# Fitting an antibody to a polar face of a CZB domain

How does an antibody grip a surface that water already suits well? This site, on a CZB domain-containing protein from Neisseriales, mixes polar and charged side chains with scattered hydrophobic ones across helices and loops. A binder must replace the hydrogen bonds it takes from water while finding nonpolar surface to cover.

Target sequence: MAKQTERTSRATSLRGFCEVAKVDHLLFKLRVYRVLFGLSKESADDFADHTACRLGKWYYEGEGQHYHDLPGYEQMNTPHLMLHQAVQDSLRLSQQGKRREALAAVRNMEKAGHAVLASLEKMAQAGELAATGK

Starting antibody Fv: VH: QVQLVQSGAEVKKPGASVKVSCKASGYNITYYLTHWVRQAPGQRPEWMGWIQPFNGSTKYSQKFQDRVNLTRDTSASTVFMELINLRFEDTAIYYCIRNDEVNPWGQGTLVTVSS VL: EIVLTQSPLSLPVTLGQPASISCRSSQDLLFYDEYDALNWFQQRPGQSPRRLIYKASNRDSGVPDRFSGSGSGTDFTLRISRVEAEDIGVYYCMQSLQSPYTFGQGTRLEIK

In silico complex, binder last:
């Protein structure tokens, strides 16, 4: 009884964090587009690396370590790094006037971001499945 | 250039242990999972586990979980695989692998278990 | 654990002819709605395995275009359009969907 309740609560907390992380990803991407369209004064240095963002802190230092056995956990590592690298590339290439290369980096940002979202959803689903005992 | 260089071949007796090193160059090891895979003569490769060098967390195959220990030294850009209580069937080539789309493998370390 | 079954296990071919290798998975390898987590490796005699194909159909850097991967879900194929002498070796499929990561039995490609 207490263990089943605890599993359900943990699954709900994981789902909650994953949904927040998905929103963070969207907002992070919007910040990039605002800079690229000249609507923001931010530079590449204002964007956190993959270890310092909320998802990164959770993953490397925080509660994420509890979930390292779940499907999606290990698959998130590389696309999360690549997302942040693509953000840096797009902003720096744009500042250098290398518009074609900056757009290629934006495409990489979109691909990596989609993979991060897929990994988060896989983890949330796996956590929920484990809570049902299946 | 991204490269994984492993320690040299080892000959061990049954019951001993072995520790294989895997030194990375050209990248930051804390950014990637490092996997270990072994291949016995004439057999398919067999996944042993991974380590996240950033925080030292690990995941092991059920087959090896009682005998394998993965560690790292981030200042030396190196990961280690230790296998204890060696048996004749542990004779194999052991590989470290970076987990990404490039997916480079170390050159392999032959471990021979012989009496 | 996910079982991968390759066929054939031995594949004698004449130089210049095509070759095909099948890999069947005990489970669907689709990662969410993104990609099939199926990889193909080549192991030449005396060498470490080398990845040829990832995500079912993407060629790795430096892999000749005569190698191609196809399939989805549980059924996958590696095709070599024209076999060359350097292609001799053992080919493995490998799933990276979930641990423990597993390999097929291998297909030994030999020149007839």
């Amino acid at each position: 009884m207490a263990k089943q309740t605890e599993r359900t609560s943990r699954a709900t907390s994981l789902r909650g964090f994953c949904e927040v992380a998905k929103v963070d990803h969207l907002l992070f991407k919007l910040r990039v587009y605002r800079v690229l369209f000249g609507l923001s004064k931010e530079s590449a240095d204002d964007f956190a690396d993959h270890t310092a963002c909320r998802l990164g802190k959770w993953y490397y230092e925080g509660e994420g370590q509890h979930y390292h056995d779940l499907p999606g956990y290990e698959q998130m590592n590389t696309p999360h790094l690549m997302l942040h690298q693509a953000v840096q590339d797009s902003l720096r290439l744009s500042q250098q006037g290398k518009r074609r290369e900056a757009l290629a980096a934006v495409r990489n940002m979109e691909k990596a971001g989609h993979a991060v979202l897929a990994s988060l959803e896989k983890m949330a689903q796996a956590g929920e499945l484990a809570a049902t005992g299946k | 250039q991204v490269q994984l260089v492993q320690s040299g071949a080892e000959v061990k007796k049954p019951g001993a242990s072995v520790k294989v090193s895997c030194k990375a160059s050209g990248y930051n090891i804390t950014y990637y999972l490092t996997h270990w895979v072994r291949q016995a003569p004439g057999q398919r490769p067999e996944w042993m586990g991974w380590i996240q060098p950033f925080n030292g967390s690990t995941k092991y195959s059920q087959k090896f979980q009682d005998r394998v220990n993965l560690t790292r030294d981030t200042s030396a850009s190196t990961v280690f695989m230790e296998l204890i209580n060696l048996r004749f069937e542990d004779t194999a080539i052991y590989y470290c692998i970076r987990n990404d789309e490039v997916n480079p493998w170390g050159q392999g370390t032959l471990v021979t278990v012989s009496s | 654990e996910i079982v991968l079954t390759q066929s054939p296990l031995s594949l004698p071919v004449t130089l210049g002819q095509p070759a095909s290798i099948s890999c069947r998975s005990s489970q669907d390898l689709l990662f969410y709605d993104e990609y099939d987590a199926l990889n193909w490796f080549q192991q030449r005699p005396g060498q470490s395995p080398r990845r040829l194909i990832y995500k079912a159909s993407n060629r790795d850097s430096g892999v000749p275009d005569r190698f191609s991967g196809s399939g989805s879900g549980t059924d996958f194929t590696l095709r070599i359009s024209r076999v060359e002498a350097e292609d001799i070796g053992v080919y493995y499929c490998m799933q990276s969907l979930q641990s423990p990561y597993t390999f097929g039995q291998g297909t030994r490609l030999e020149i007839k």

All structures and binding effects here are computed, not measured. Antibody residues are labelled heavy or light and numbered sequentially along each chain. Each trial modifies the baseline, the best design so far.

## 1. What does heavy N55A do?

Predicted binding is much weaker. Heavy Asn55, in CDR-H2, hydrogen-bonds to the backbone of target Tyr60. Alanine's methyl cannot do that, and the variant has no reliable pose, suggesting that the amide helps anchor the loop.

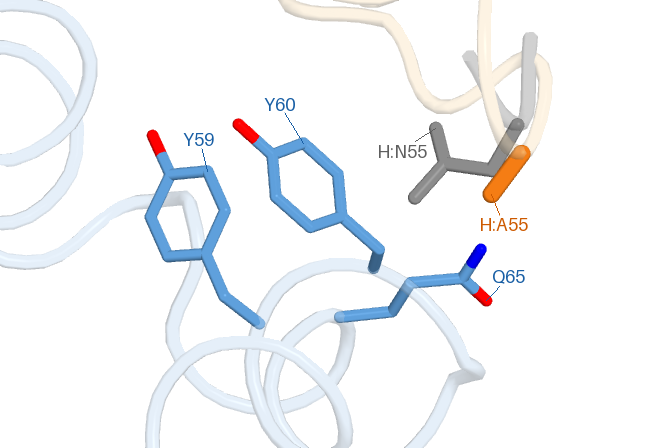
Heavy N55A near target Tyr59, Tyr60 and Gln65, with the old side chain gray, the new orange and the target's residues blue. In every panel, a dashed line is a polar contact in that particular model; the text goes by what most predictions agree on, which may be fewer bonds.

## 2. What about heavy N99D with light S96D?

Predicted affinity increases, and both changes enter the baseline. These CDR3 positions keep their backbone hydrogen bonds, heavy 99 to target Thr78 and light 96 to target Gln75. The unchanged contacts do not explain why adding negative charge helps, or which change matters.

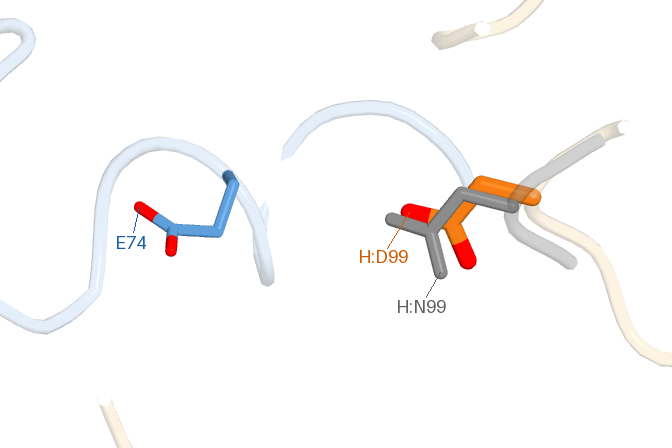
Heavy N99D near target Glu74.

## 3. How do heavy Y31W and light L97F fare?

Predicted binding is about the same, so neither is kept. Like tyrosine, heavy Trp31 in CDR-H1 rests against target His50 and Leu81 while its backbone bonds to Asn77. Light Phe97 keeps the backbone bond to target Gln75 and also reaches Lys122, without net benefit.

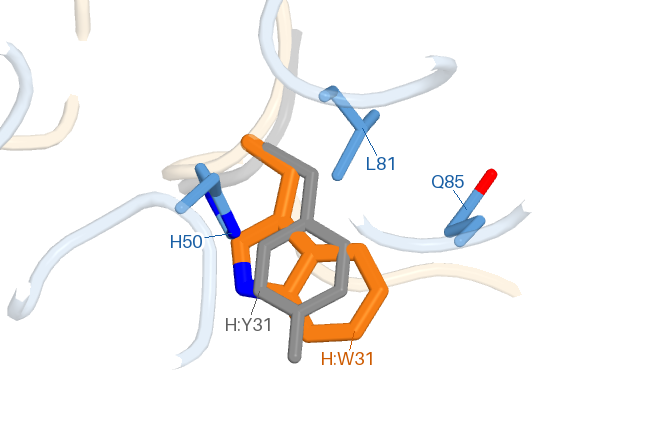
Heavy Y31W near target His50, Leu81 and Gln85.

## 4. What happens with heavy Y31S?

The calculation strongly disfavors it. Serine retains the backbone bond to target Asn77 and contact with Leu81, but loses His50. Reaching that histidine probably matters.

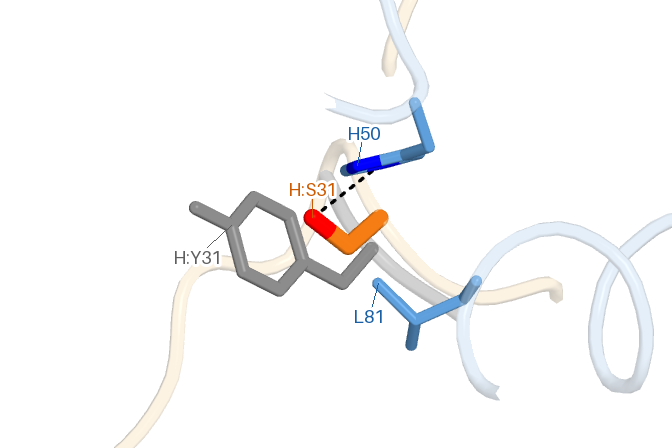
Heavy Y31S near target His50 and Leu81.

## 5. What comes of heavy S57L?

Predicted binding is stronger, and the change joins the baseline. Serine at this CDR-H2 position only grazes target Gln65, whereas leucine lies against both Gln65 and His68. Even polar residues offer carbon surface, which leucine plausibly buries.

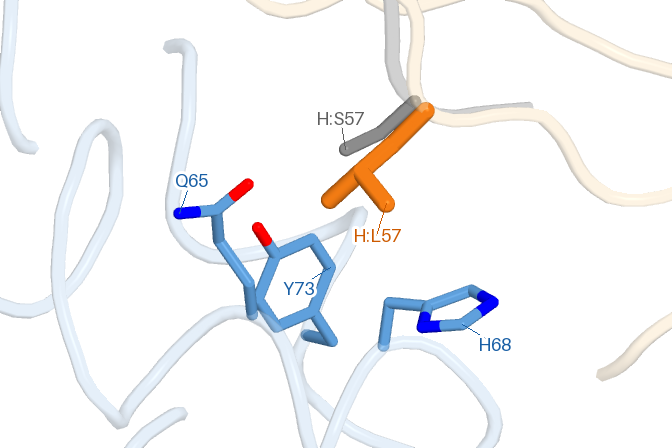
Heavy S57L near target Gln65, His68 and Tyr73.

## 6. How about heavy N55W with heavy D100E?

The pair is much less likely to bind, by the model. No trustworthy pose emerges, so the new contacts are unknown. Heavy Asp100 only brushes target Thr78 in the baseline, making the lost heavy Asn55 amide the likelier cause.

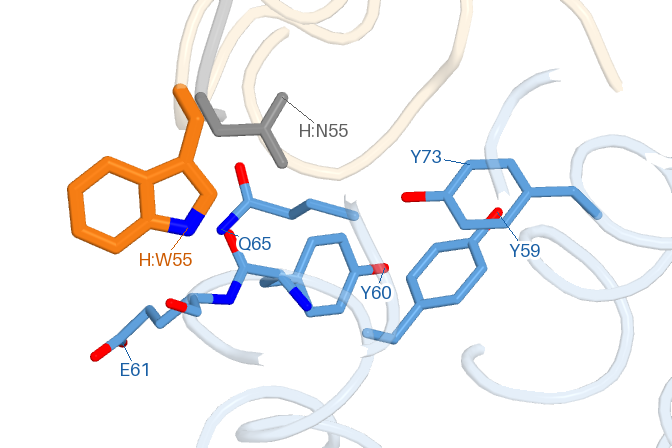
Heavy N55W laid onto the earlier design's pose, near target Tyr60, Glu61 and Gln65.

## 7. Does light E34D make a difference?

Predicted affinity holds steady, and the baseline stays. In CDR-L1, glutamate hydrogen-bonds to target His114 and contacts Ala118. The shorter aspartate only skims His114 and Ala115, so that bond seems dispensable.

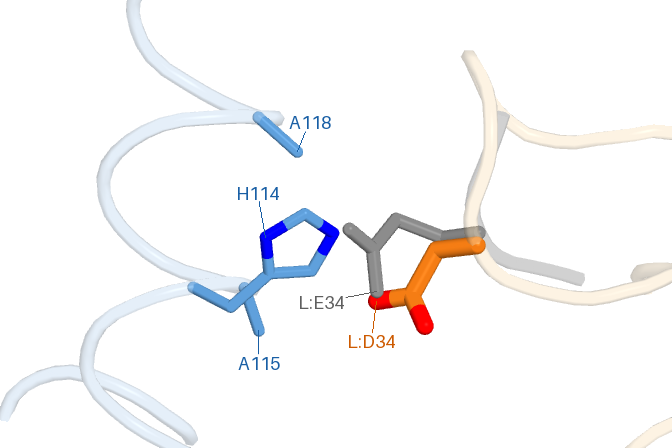
Light E34D near target His114, Ala115 and Ala118.

## 8. What follows from heavy Y32E and light Y101W?

Predicted affinity decreases sharply. Heavy Glu32 still meets target Leu81, but puts charge against a hydrocarbon. Light Trp101 loses tyrosine's hydrogen bond to target Glu74, though light Ser99 gains one. Heavy Gln52 swaps its bond from target Asn77 to Tyr73, and heavy Lys59 loses its bond to target Asp69. Either change could be responsible.

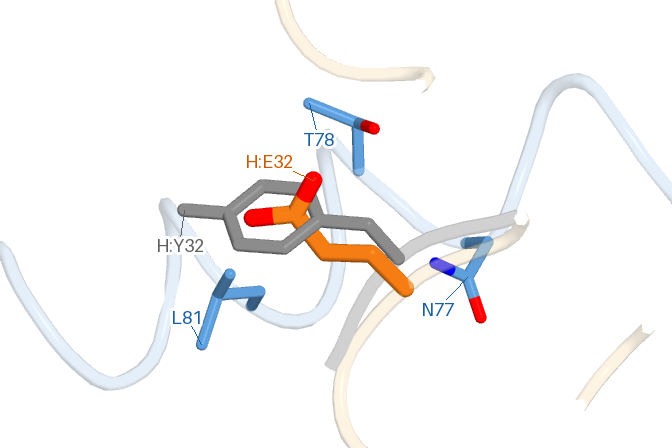
Heavy Y32E near target Asn77, Thr78 and Leu81.

## 9. Where do heavy L33T and heavy L57W lead?

The calculation strongly disfavors the pair. Threonine gives up leucine's fit against target Glu74 and Asn77. Tryptophan leaves target His68 and spreads over Tyr59, Tyr60, Glu61, Gly64 and Gln65. Heavy Tyr31 gains a hydrogen bond to target Asp49, but heavy Gln52 and Lys59 lose theirs to target Asn77 and Asp69. Broader contact need not mean a better fit.

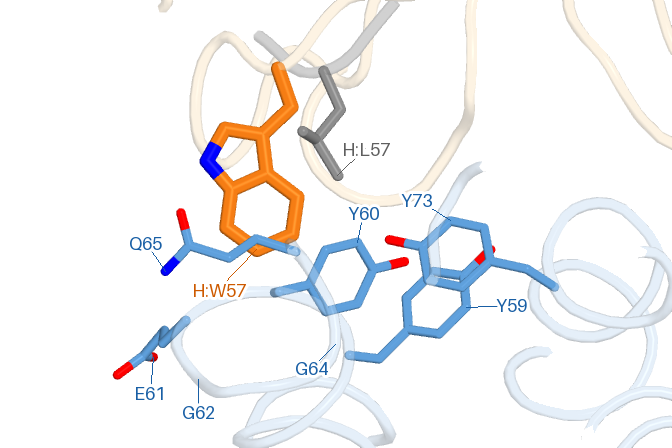
Heavy L57W near target Tyr59, Tyr60, Glu61 and Gln65.

## 10. What of heavy Y31E with heavy D99I?

Predicted binding is essentially level, and neither is adopted. Heavy Glu31 preserves the contacts with target His50, Leu81 and Asn77, so a ring appears optional. Heavy Ile99 loses the backbone bond to target Thr78, perhaps offset by light Ser99 bonding to target Glu74.

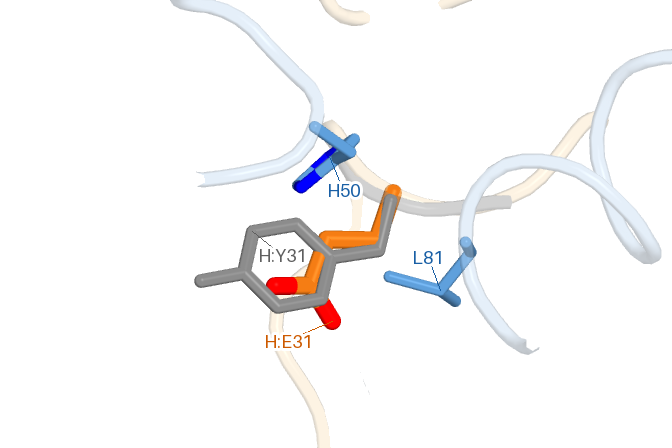
Heavy Y31E near target His50 and Leu81.

## 11. How do heavy N55M and heavy D99Y compare?

Predicted binding is far weaker. Methionine hovers near target Tyr60 without asparagine's hydrogen bond, heavy Tyr99 loses target Thr78, and heavy Lys59 loses its bond to target Asp69. Since trial 10 tolerates losing the Thr78 bond, suspicion falls mainly on heavy 55.

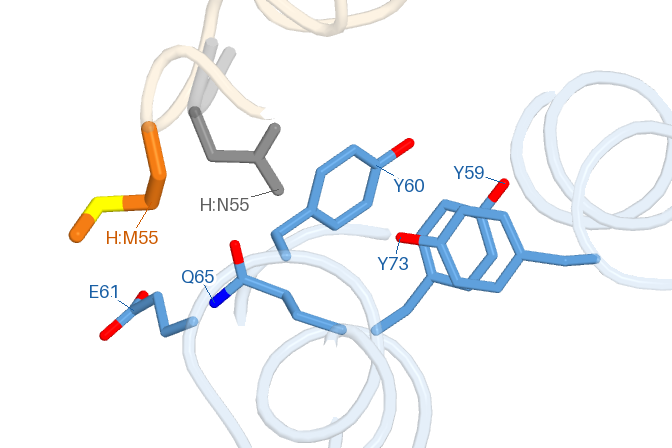
Heavy N55M near target Tyr60, Glu61 and Gln65.

## 12. What do heavy Y31R and light Y32F do?

The calculation has no clear preference, so the baseline stands. Heavy Arg31 keeps target His50, Leu81 and Asn77. With glutamate also tolerated, reach seems to matter more than charge. Light Phe32 meets target Ala118 and Glu121 as tyrosine does, suggesting little need for the hydroxyl.

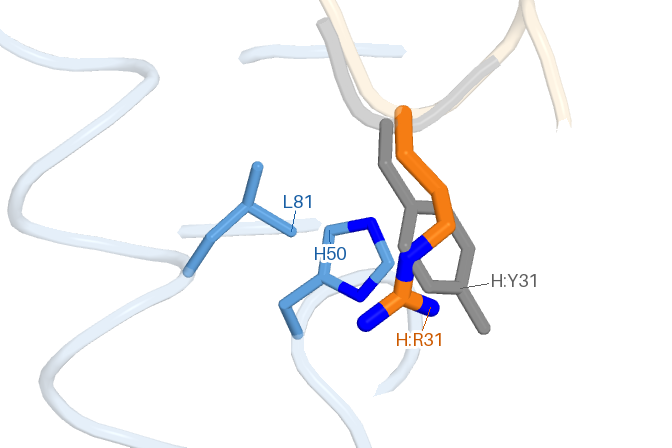
Heavy Y31R near target His50 and Leu81.

## 13. And heavy N55V with light S99G?

By the model, binding becomes much less likely. Valine cannot make asparagine's bond to target Tyr60, and heavy Lys59 again loses its bond to target Asp69. Light 99 stays marginal to target Glu74 either way, though glycine might loosen its loop.

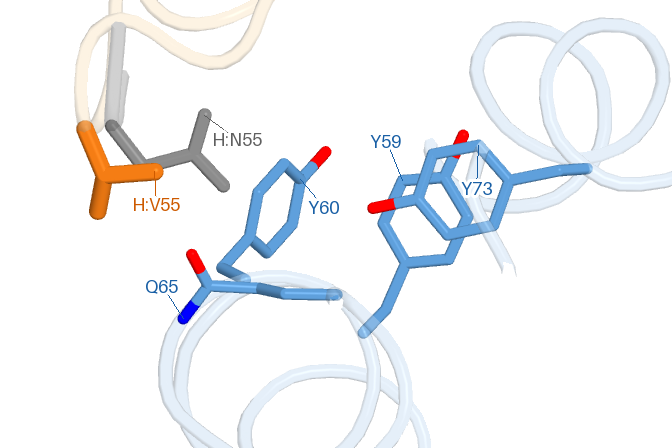
Heavy N55V near target Tyr60 and Gln65.

## 14. What results from heavy Y31P and heavy N55G?

Predicted affinity decreases steeply. Proline keeps the contacts with target His50, Leu81 and Asn77, while glycine loses Tyr60 and finds no stable partner. That again implicates heavy 55, although proline's rigidity may contribute.

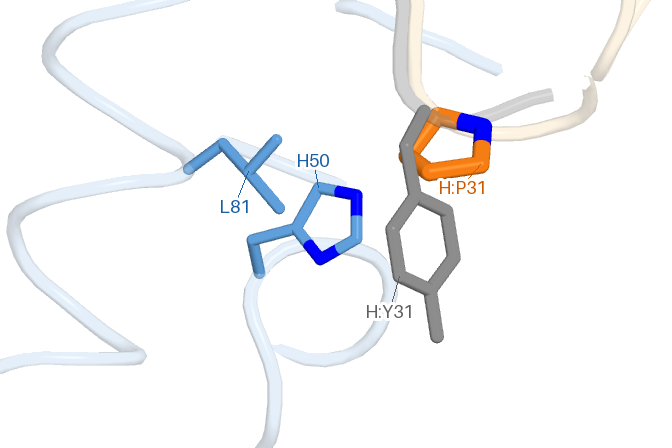
Heavy Y31P near target His50 and Leu81.

## 15. How does the model treat heavy K59N with light D33V?

It strongly disfavors them and cannot place the variant with confidence. Heavy Lys59 bonds to the backbone of target Asp69 and forms a salt bridge with Glu74, while asparagine is shorter and uncharged. Light Asp33 scarcely meets target His114, so the lysine is the likelier loss.

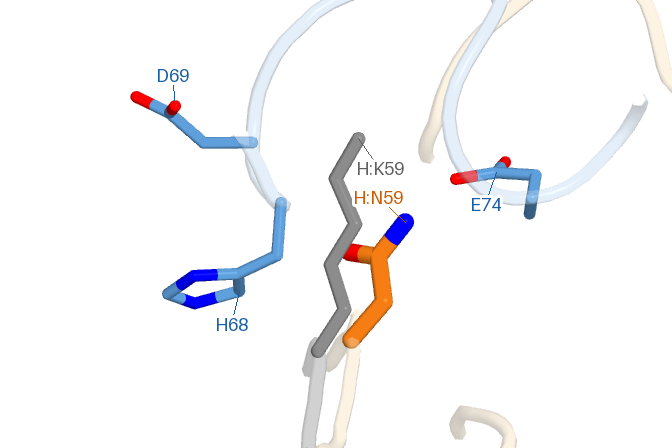
Heavy K59N laid onto the earlier design's pose, near target His68, Asp69 and Glu74.

## 16. What about heavy Y31F with light D36W?

The calculation favors the pair, which enters the baseline. Phenylalanine keeps tyrosine's contacts, and light 36 has no lasting target contact before or after. Elsewhere, heavy Gln52 gains a hydrogen bond to target Tyr73 and the heavy Thr58 backbone gains one to target His68, while light Glu34 loses its bond to target His114. The benefit may be indirect, and neither change can be credited alone.

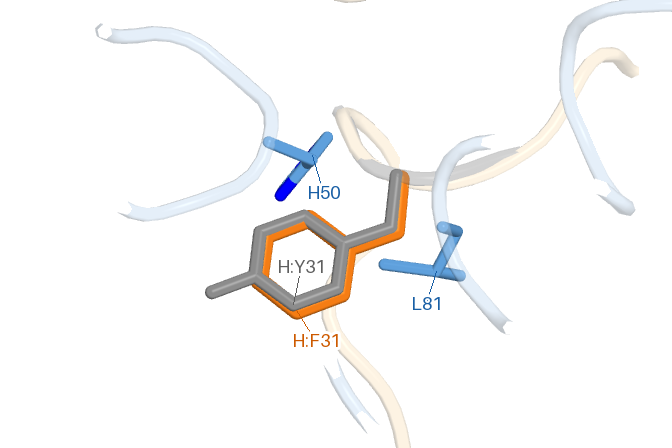
Heavy Y31F near target His50 and Leu81.

## 17. What do heavy F54Y and light L30N bring?

Predicted affinity is little changed, and neither is kept. Heavy Tyr54 retains phenylalanine's contacts with target Thr51, Tyr60 and Glu61 and adds a hydrogen bond to Glu61, but the heavy Thr58 bond to target His68 disappears. These may cancel. Light 30 remains barely within reach of target Lys122.

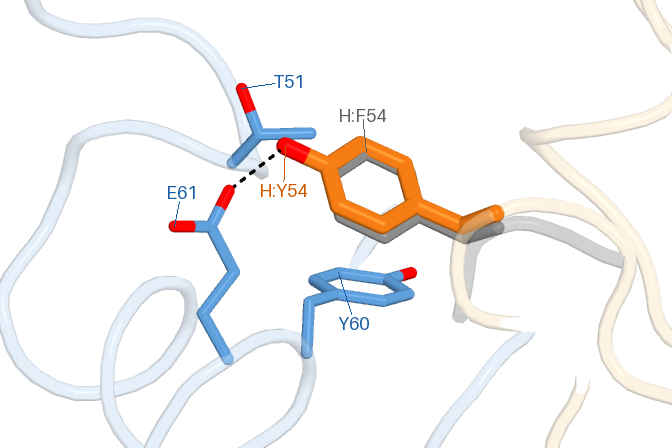
Heavy F54Y near target Thr51, Tyr60 and Glu61.

## What the target wants

The best design comes from trial 16 and carries heavy Y31F, S57L and N99D with light D36W and S96D. Its predicted binding is much stronger than the starting antibody's, with a confidently modelled interface.

Final sequence: VH: QVQLVQSGAEVKKPGASVKVSCKASGYNITFYLTHWVRQAPGQRPEWMGWIQPFNGLTKYSQKFQDRVNLTRDTSASTVFMELINLRFEDTAIYYCIRDDEVNPWGQGTLVTVSS VL: EIVLTQSPLSLPVTLGQPASISCRSSQDLLFYDEYWALNWFQQRPGQSPRRLIYKASNRDSGVPDRFSGSGSGTDFTLRISRVEAEDIGVYYCMQDLQSPYTFGQGTRLEIK

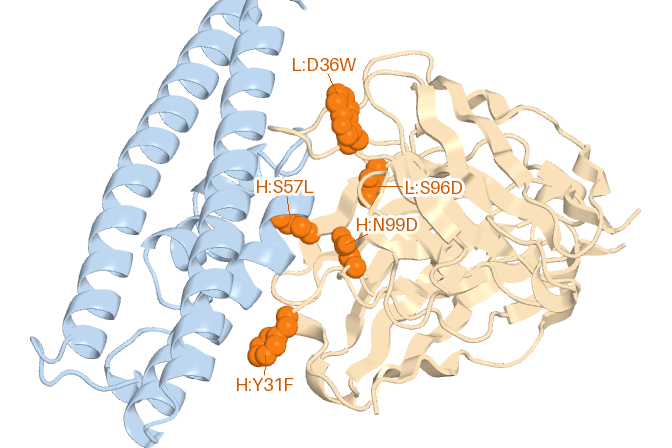
The whole final complex, target pale blue and binder pale orange, with side chains that differ from the start as orange spheres.

The predictions favor precise polar contacts from CDR-H2: heavy Asn55 for the target's Tyr60 backbone and, less directly tested, heavy Lys59 for target Asp69 and Glu74. Heavy Trp50 and light Tyr101 also hydrogen-bond to that glutamate, while the light 96 and 97 backbones hold target Gln75.

Around these, the model favors leucine at heavy 57 against target Gln65 and His68, an aromatic ring at heavy 54, and a side chain at heavy 31 that spans target His50 and Leu81, with phenylalanine in the best design. The aspartates at heavy 99 and light 96 are supported as a pair.

The predictions argue against replacing heavy Asn55 or shrinking heavy 31 to serine. Changes to heavy Tyr32, Leu33, Leu57 and Lys59 or light Tyr101 also warrant caution, though that evidence comes only from paired changes.